# Antibody replacements against a Bacillota glutaredoxin domain-containing protein

The antibody Fv examined here covers a patch of helices and loops on a glutaredoxin domain-containing protein from Bacillota. Methionines, valines and aromatic rings give the patch a nonpolar character, while serines, an arginine and exposed backbone offer polar partners. All structures and binding outcomes below are computed predictions, and none has been measured in an experiment.

Target sequence: MEKKVVVYSSESCMYCKQAKEFLKENNIPYVEKNVSTDMEARKELMAKGHMGVPVIYVDDVEMVGFDKPKLKELLGL

Starting design: VH: QVQLQQSGAELVKPGASVKISCKASGVTVTSYLMNWVKQRPGKGLEWIGQIDLEDGDTNYNGKFKGKATLTADKSSSTAYMQLSSLSSEDSAVYFCARDLGPARTNPMAYWGQGTSVTVSS VL: DIQMTQTTSSLSASLGDRVTISCRASQDVFFFLNWYQQKPDGTVKLLIYYTSKLQSGVPSRFSGSGSGTDYSLTISNLEQEDIATYFCQQTLYDPFTFGGGTKLEIK

Numbering runs sequentially along each chain, without an antibody numbering scheme. Binder residues are labelled VH or VL, and unlabelled residues belong to the target.

At the start, VH covers the helix bearing M14, Y15 and Q18 and reaches F66. VL covers the helix bearing R42 and M46, along with the loops around S12, S36 and M51. Each step modifies the current lead, the best design so far, beginning with the starting design.

## Step 1: VH Y32F, VL F31L and VL Y50K

With VH Y32F, VL F31L and VL Y50K, the design is predicted to bind worse. VL F31 lies against M46 and M51, and VL Y50 against M51 and G52, but neither replacement holds a steady contact. VH position 32 loses its faint touch on Y15, and the binder shifts. Uncovering the methionines is a plausible cost, though the three effects cannot be separated.

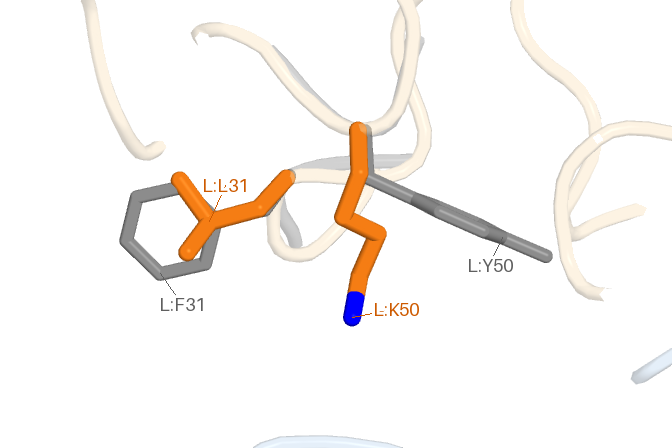
VL Y50K and VL F31L, with the old binder laid onto the new pose, old side chains gray and new ones orange; target residues, blue in close-ups, are too distant to be drawn here. The close-ups each come from a single predicted structure, whose polar contacts are dashed; some don't hold up in repeat predictions, and the text doesn't count them.

## Step 2: VH P102Y and VL F32W

The pair VH P102Y and VL F32W comes out far behind in the prediction. In CDR-H3, VH P102 rests against Y15 and F66 and forms a backbone-to-backbone hydrogen bond with F66. Tyrosine only grazes G65, and neighbouring VH A103 takes over those contacts. The larger VL W32 keeps G52 and V53 but loses V35. Proline's constrained backbone may help hold the loop in register.

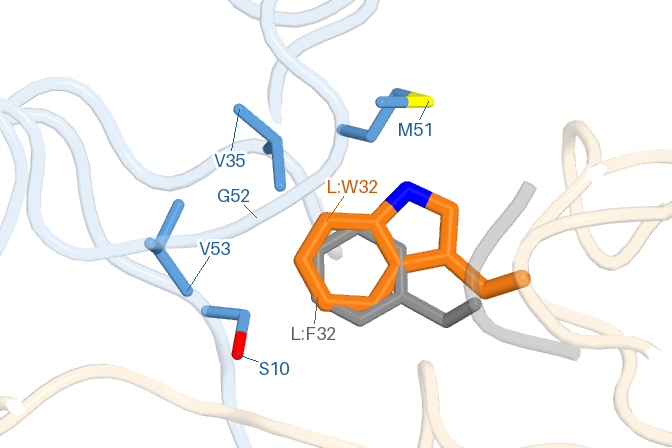
VL F32W with target S10, V35, M51, G52 and V53.

## Step 3: VH P102F and VL F30Q

Combining VH P102F with VL F30Q is predicted to diminish binding greatly. It removes the proline beside Y15 and F66, and puts a polar amide where VL F30 meets V35, R42 and M46. The variant cannot be placed reliably on the target, so its new contacts are unknown.

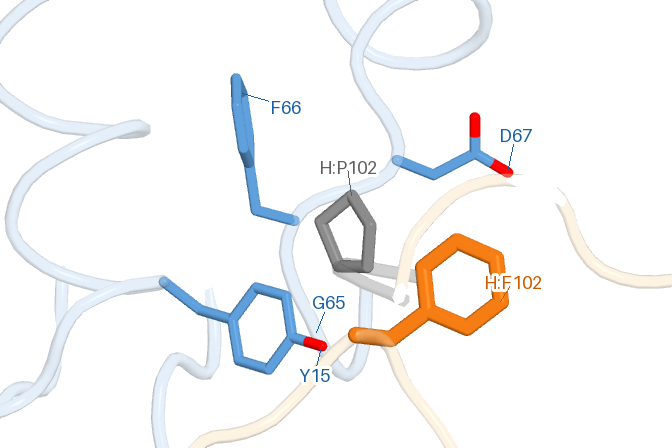
VH P102F with target Y15, G65, F66 and D67.

## Step 4: VL F30S, VL F32I and VL Y93H

The variant carrying VL F30S, VL F32I and VL Y93H is predicted to bind far worse. In the current lead, the two CDR-L1 phenylalanines share V35 and extend toward M46 and V53, while VL Y93 hydrogen-bonds to R42 and the S36 backbone. No dependable arrangement emerges for the variant. Smaller side chains may leave too much of this surface uncovered.

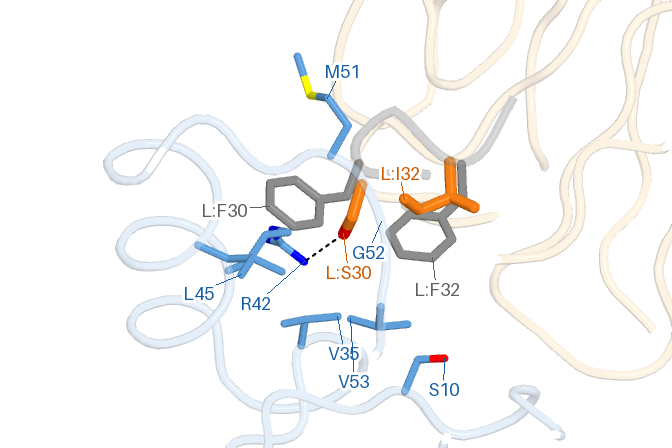
VL F30S and VL F32I with target S10, V35, R42, L45, M51, G52 and V53.

## Step 5: VH A103P and VH P107I

VH A103P with VH P107I falls far behind in the prediction. VH position 103 moves its contact from D67 to V64 and G65, while VH position 107 has no steady partner before or after. Nearby, VH P102 loses both its packing and its backbone bond with F66. Relocating a proline probably reshapes CDR-H3 at the expense of that pairing.

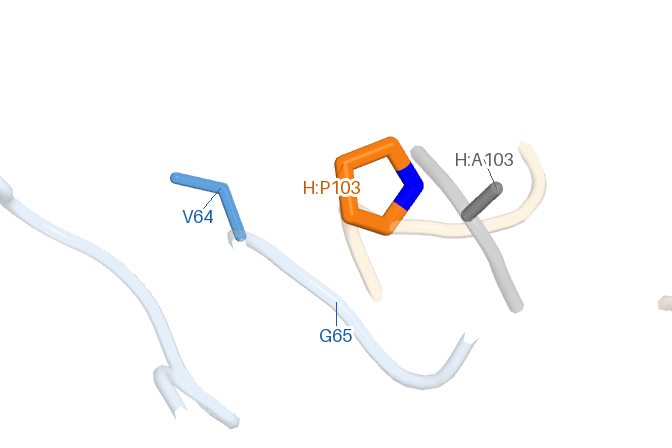
VH A103P with target V64 and G65, the old binder laid onto the new pose.

## Step 6: VH Y32L, VH T58S and VL F31L

Together, VH Y32L, VH T58S and VL F31L are predicted to diminish binding sharply. Both VH positions remain marginal contacts. VL L31 only brushes M46, where phenylalanine engages both M46 and M51. VL K53 picks up M51, but the salt bridge from VL D28 to R42 disappears. As in step 1, leucine seems a poor fit for the methionines despite being nonpolar.

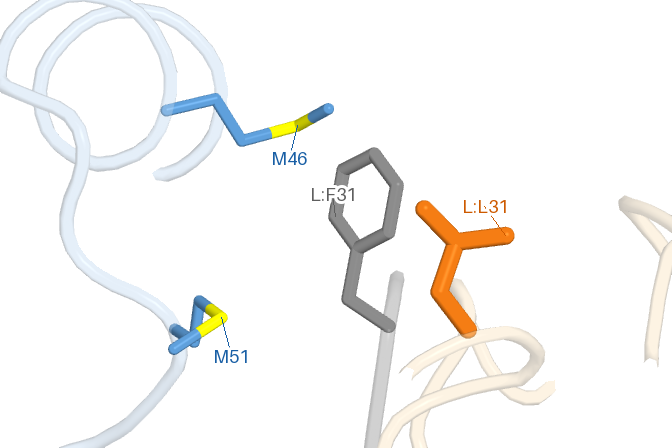
VL F31L with target M46 and M51.

## Step 7: VH L33I and VH G101I

With VH L33I and VH G101I, the design is predicted to bind much worse. VH L33 sits against M14 and Y15 and bonds to Y15 through its backbone, while VH G101 lightly touches the same tyrosine. Isoleucine branches close to the backbone and could crowd either site, but the variant's placement is too uncertain to confirm this.

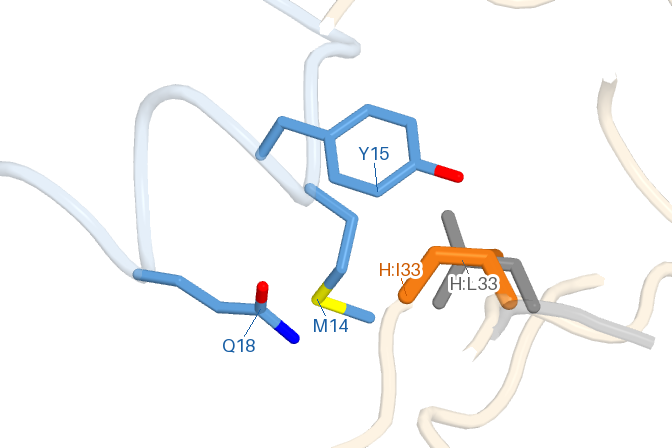
VH L33I with target M14, Y15 and Q18.

## Step 8: VH T105P and VL F96W

With VH T105P and VL F96W, the design is predicted to bind better. VH T105 only skims V53, V64 and G65, whereas proline settles against G65. In CDR-L3, tryptophan turns a packing contact with S12 into a hydrogen bond, and VL D94 gains a bond to S12 too.

Tryptophan has a ring NH that phenylalanine lacks, and a glycine leaves room for proline to approach closely. Either replacement could explain the gain, and both pass into the current lead.

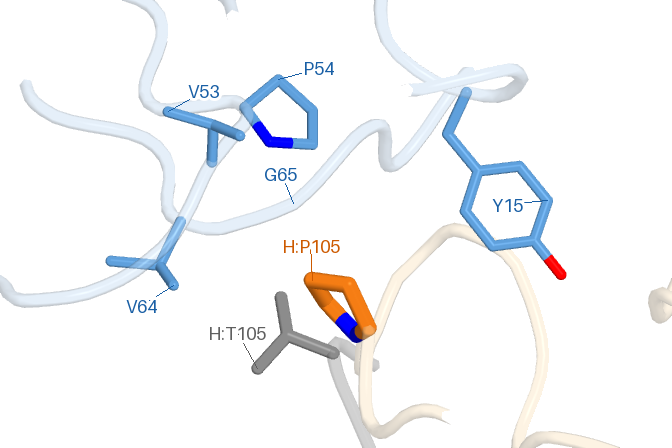
VH T105P with target Y15, V53, P54, V64 and G65.

## Step 9: VH Y32D, VL D28L and VL Y93F

The prediction puts VH Y32D, VL D28L and VL Y93F far behind the current lead. The VL replacements remove the carboxylate that pairs with R42 and the hydroxyl that bonds to R42 and the S36 backbone. VH Y32D adds charge at a position near Y15. The lost polar groups are a reasonable suspect, although the variant has no trustworthy geometry to inspect.

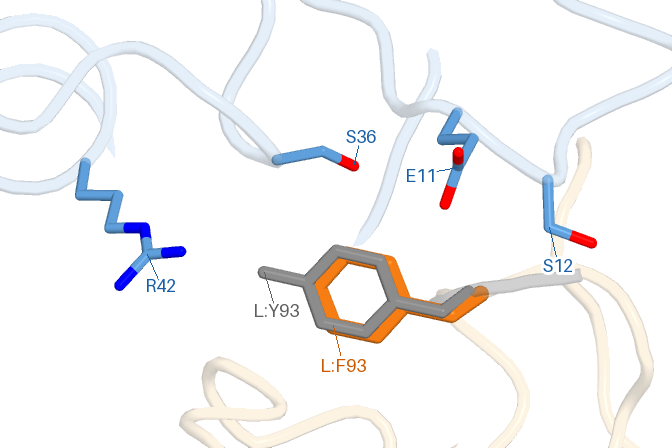
VL Y93F with target E11, S12, S36 and R42, the variant laid onto the earlier design's pose.

## Step 10: VH Y32R and VH N59P

VH Y32R plus VH N59P is predicted to bind far worse. Both positions turn glancing contacts into closer ones: VH R32 bonds to Y15 through its backbone, and VH P59 lies against M14. Meanwhile, VH L33 loses its own backbone bond to Y15. This exchange does not explain so large a drop.

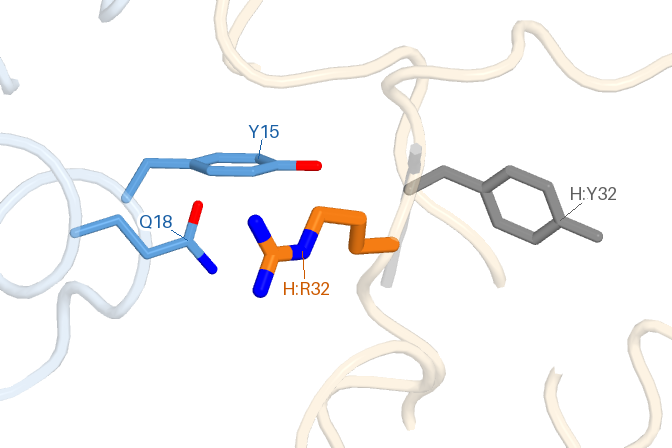
VH Y32R with target Y15 and Q18.

## Step 11: VL D28H and VL F30H

Introducing VL D28H and VL F30H is predicted to diminish binding greatly. The salt bridge to R42 disappears, and VL H30 keeps R42 but gives up V35 and M46. VL Y93 also loses its bond to R42. Histidine probably supplies neither the negative charge of aspartate nor enough of phenylalanine's nonpolar surface.

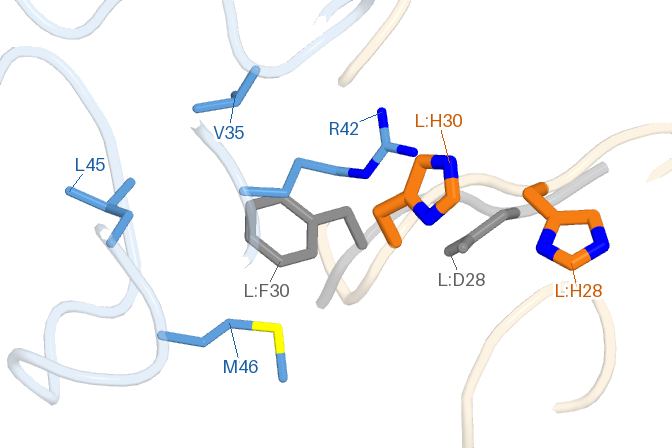
VL F30H and VL D28H with target V35, R42, L45 and M46.

## Step 12: VH A103R and VL L92H

The design with VH A103R and VL L92H comes out far behind in the prediction. Arginine trades alanine's close fit against D67 for loose contacts. VL L92 pairs with the S12 backbone and touches S36, whereas histidine engages S10, C13 and M14. VL F30 loses V35 and M46, and VL Y93 loses the S36 backbone, suggesting that the new contacts come at the cost of the established VL fit.

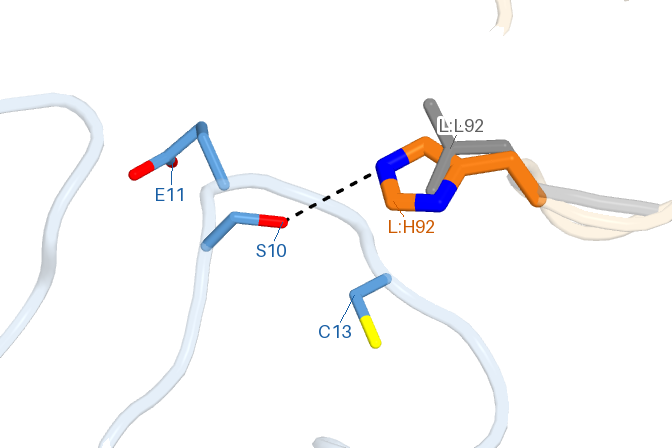
VL L92H with target S10, E11 and C13, the old binder laid onto the new pose.

## Step 13: VH D55N, VL F31P and VL Y50E

Together, VH D55N, VL F31P and VL Y50E are predicted to boost binding. VL P31 retains both M46 and M51, so an aromatic ring is not needed to reach them. VL E50 keeps M51 but loses G52. VH N55 comes just within reach of Q18, VH D57 gains a hydrogen bond to Q18, and VL D28 adds contacts with M39 and R42.

Removing a charge from the acidic CDR-H2 may help, but some packing is lost elsewhere and no single replacement can be credited. All three enter the current lead.

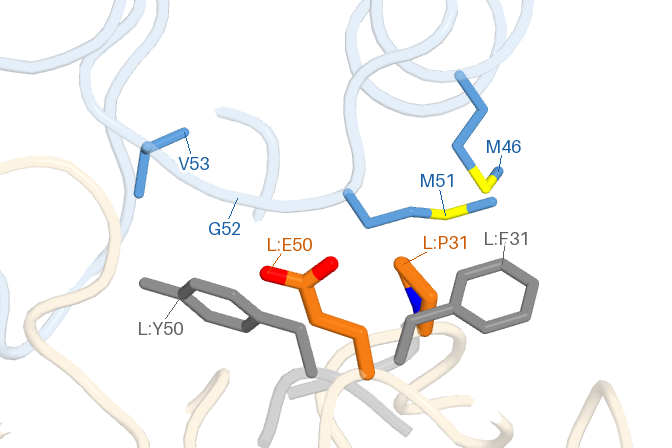
VL F31P and VL Y50E with target M46, M51, G52 and V53.

## Step 14: VH M108L and VL L92D

VH M108L with VL L92D is predicted to bind worse. VH position 108 has no steady target contact in either form. VL D92 exchanges leucine's packing against V35 and S36 for a side-chain hydrogen bond to S36 and a backbone pairing with S12. Elsewhere, VL P31 loses M46 and VL D28 loses its recently added contacts. The contacts do not settle which replacement is responsible, and neither is kept.

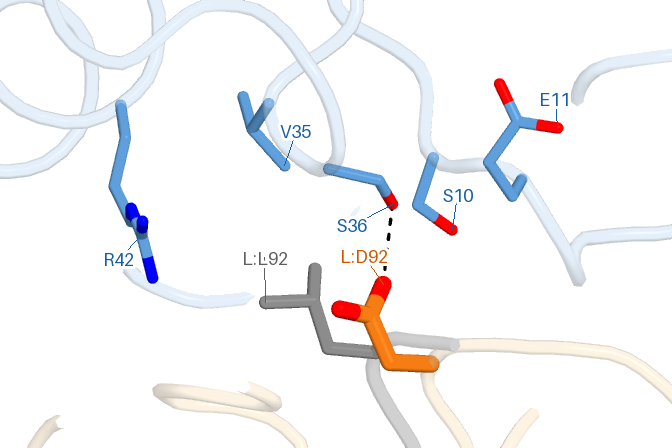
VL L92D with target S10, E11, V35, S36 and R42.

## Step 15: VL E50Y and VL L92D

VL E50Y with VL L92D comes out ahead in the prediction. The restored tyrosine covers G52 as well as M51, and VL D92 makes the same bonds as in step 14. VH P102 regains its packing against F66, and VH P105 adds V53 and V64. Both replacements join the current lead.

Because VL L92D appears in both steps, the difference lies in restoring VL Y50, retaining VH M108, or both. A flat ring plausibly covers a methionine and glycine surface more fully than glutamate does.

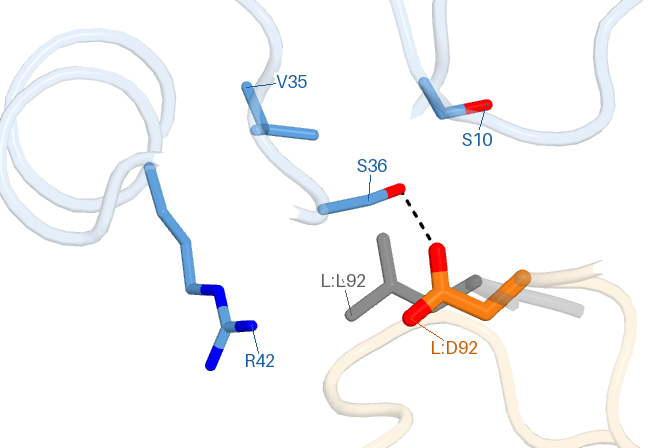
VL L92D with target S10, V35, S36 and R42.

## Step 16: VH L33F, VL F32I and VL Y50H

The combination of VH L33F, VL F32I and VL Y50H is predicted to diminish binding. VH F33 keeps leucine's contacts and adds Q18, and VL H50 still covers M51 and G52. VL F32, however, fits against S10, V35 and V53, while isoleucine makes only fleeting contacts. Losing that ring is a likely contributor, though it is not tested alone.

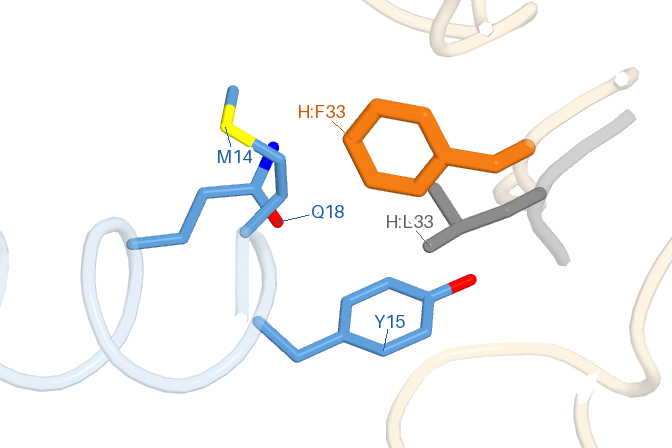
VH L33F with target M14, Y15 and Q18.

## Step 17: VH N59R, VH A103G and VL D28R

With VH N59R, VH A103G and VL D28R, the design is predicted to bind far worse. VH R59 gains a hydrogen bond to S12 and closer contact with M14, while VH position 103 stays peripheral. VL R28 gives up the salt bridge and places a positive charge near R42. That reversal may outweigh the added contacts.

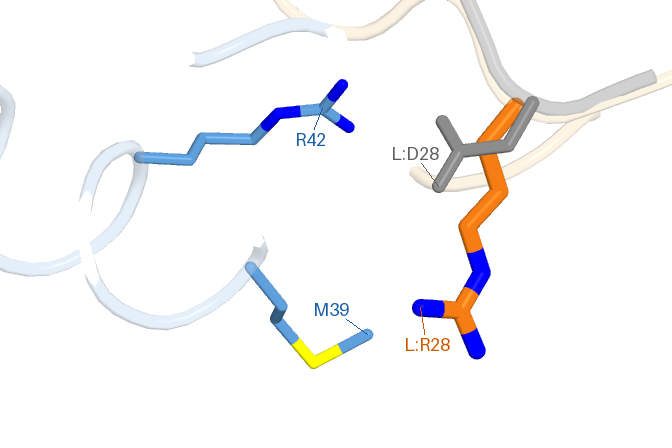
VL D28R with target M39 and R42.

## The resulting design

The best design overall is the one from step 15, which is predicted to bind far better than the start and has a confidently modelled interface. It carries VH D55N, VH T105P, VL F31P, VL L92D and VL F96W, with the original tyrosine back at VL position 50.

Final design: VH: QVQLQQSGAELVKPGASVKISCKASGVTVTSYLMNWVKQRPGKGLEWIGQIDLENGDTNYNGKFKGKATLTADKSSSTAYMQLSSLSSEDSAVYFCARDLGPARPNPMAYWGQGTSVTVSS VL: DIQMTQTTSSLSASLGDRVTISCRASQDVFPFLNWYQQKPDGTVKLLIYYTSKLQSGVPSRFSGSGSGTDYSLTISNLEQEDIATYFCQQTDYDPWTFGGGTKLEIK

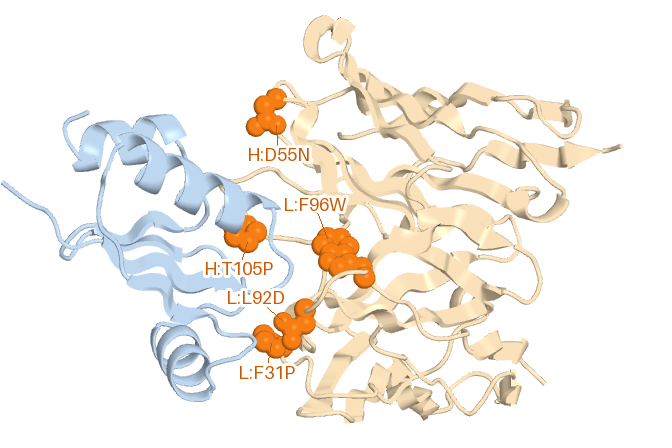
The whole final complex, with the target pale blue, the binder pale orange and the side chains that differ from the start as orange spheres.

## What this target wants from a binder

Every step changes several residues, so these preferences are inferences. Around M14, Y15 and F66, the predictions favor compact nonpolar side chains at VH L33 and VH P102, with the backbone bond to F66 intact. VH P105 extends the cover across G52, V53, V64 and G65. Hydrogen-bond acceptors complete this side, with VH D99 serving Y15, and VH D52 and VH D57 serving Q18.

Across V35, M46 and the M51 loop, they favor aromatic rings at VL F30, VL F32 and VL Y50, with proline fitting at VL position 31. R42 is best matched by the negative charge of VL D28. Around S12 and S36, the favored side chains can form hydrogen bonds: VL D92, VL Y93, VL D94 and VL W96.

The predictions disfavor combinations that put bulky residues at VH positions 101 to 103, remove the charge of VL D28, replace VL F30 or VL F32, or put leucine at VL position 31. Added contacts alone are a poor guide, since several variants gain them and still come out behind in the prediction.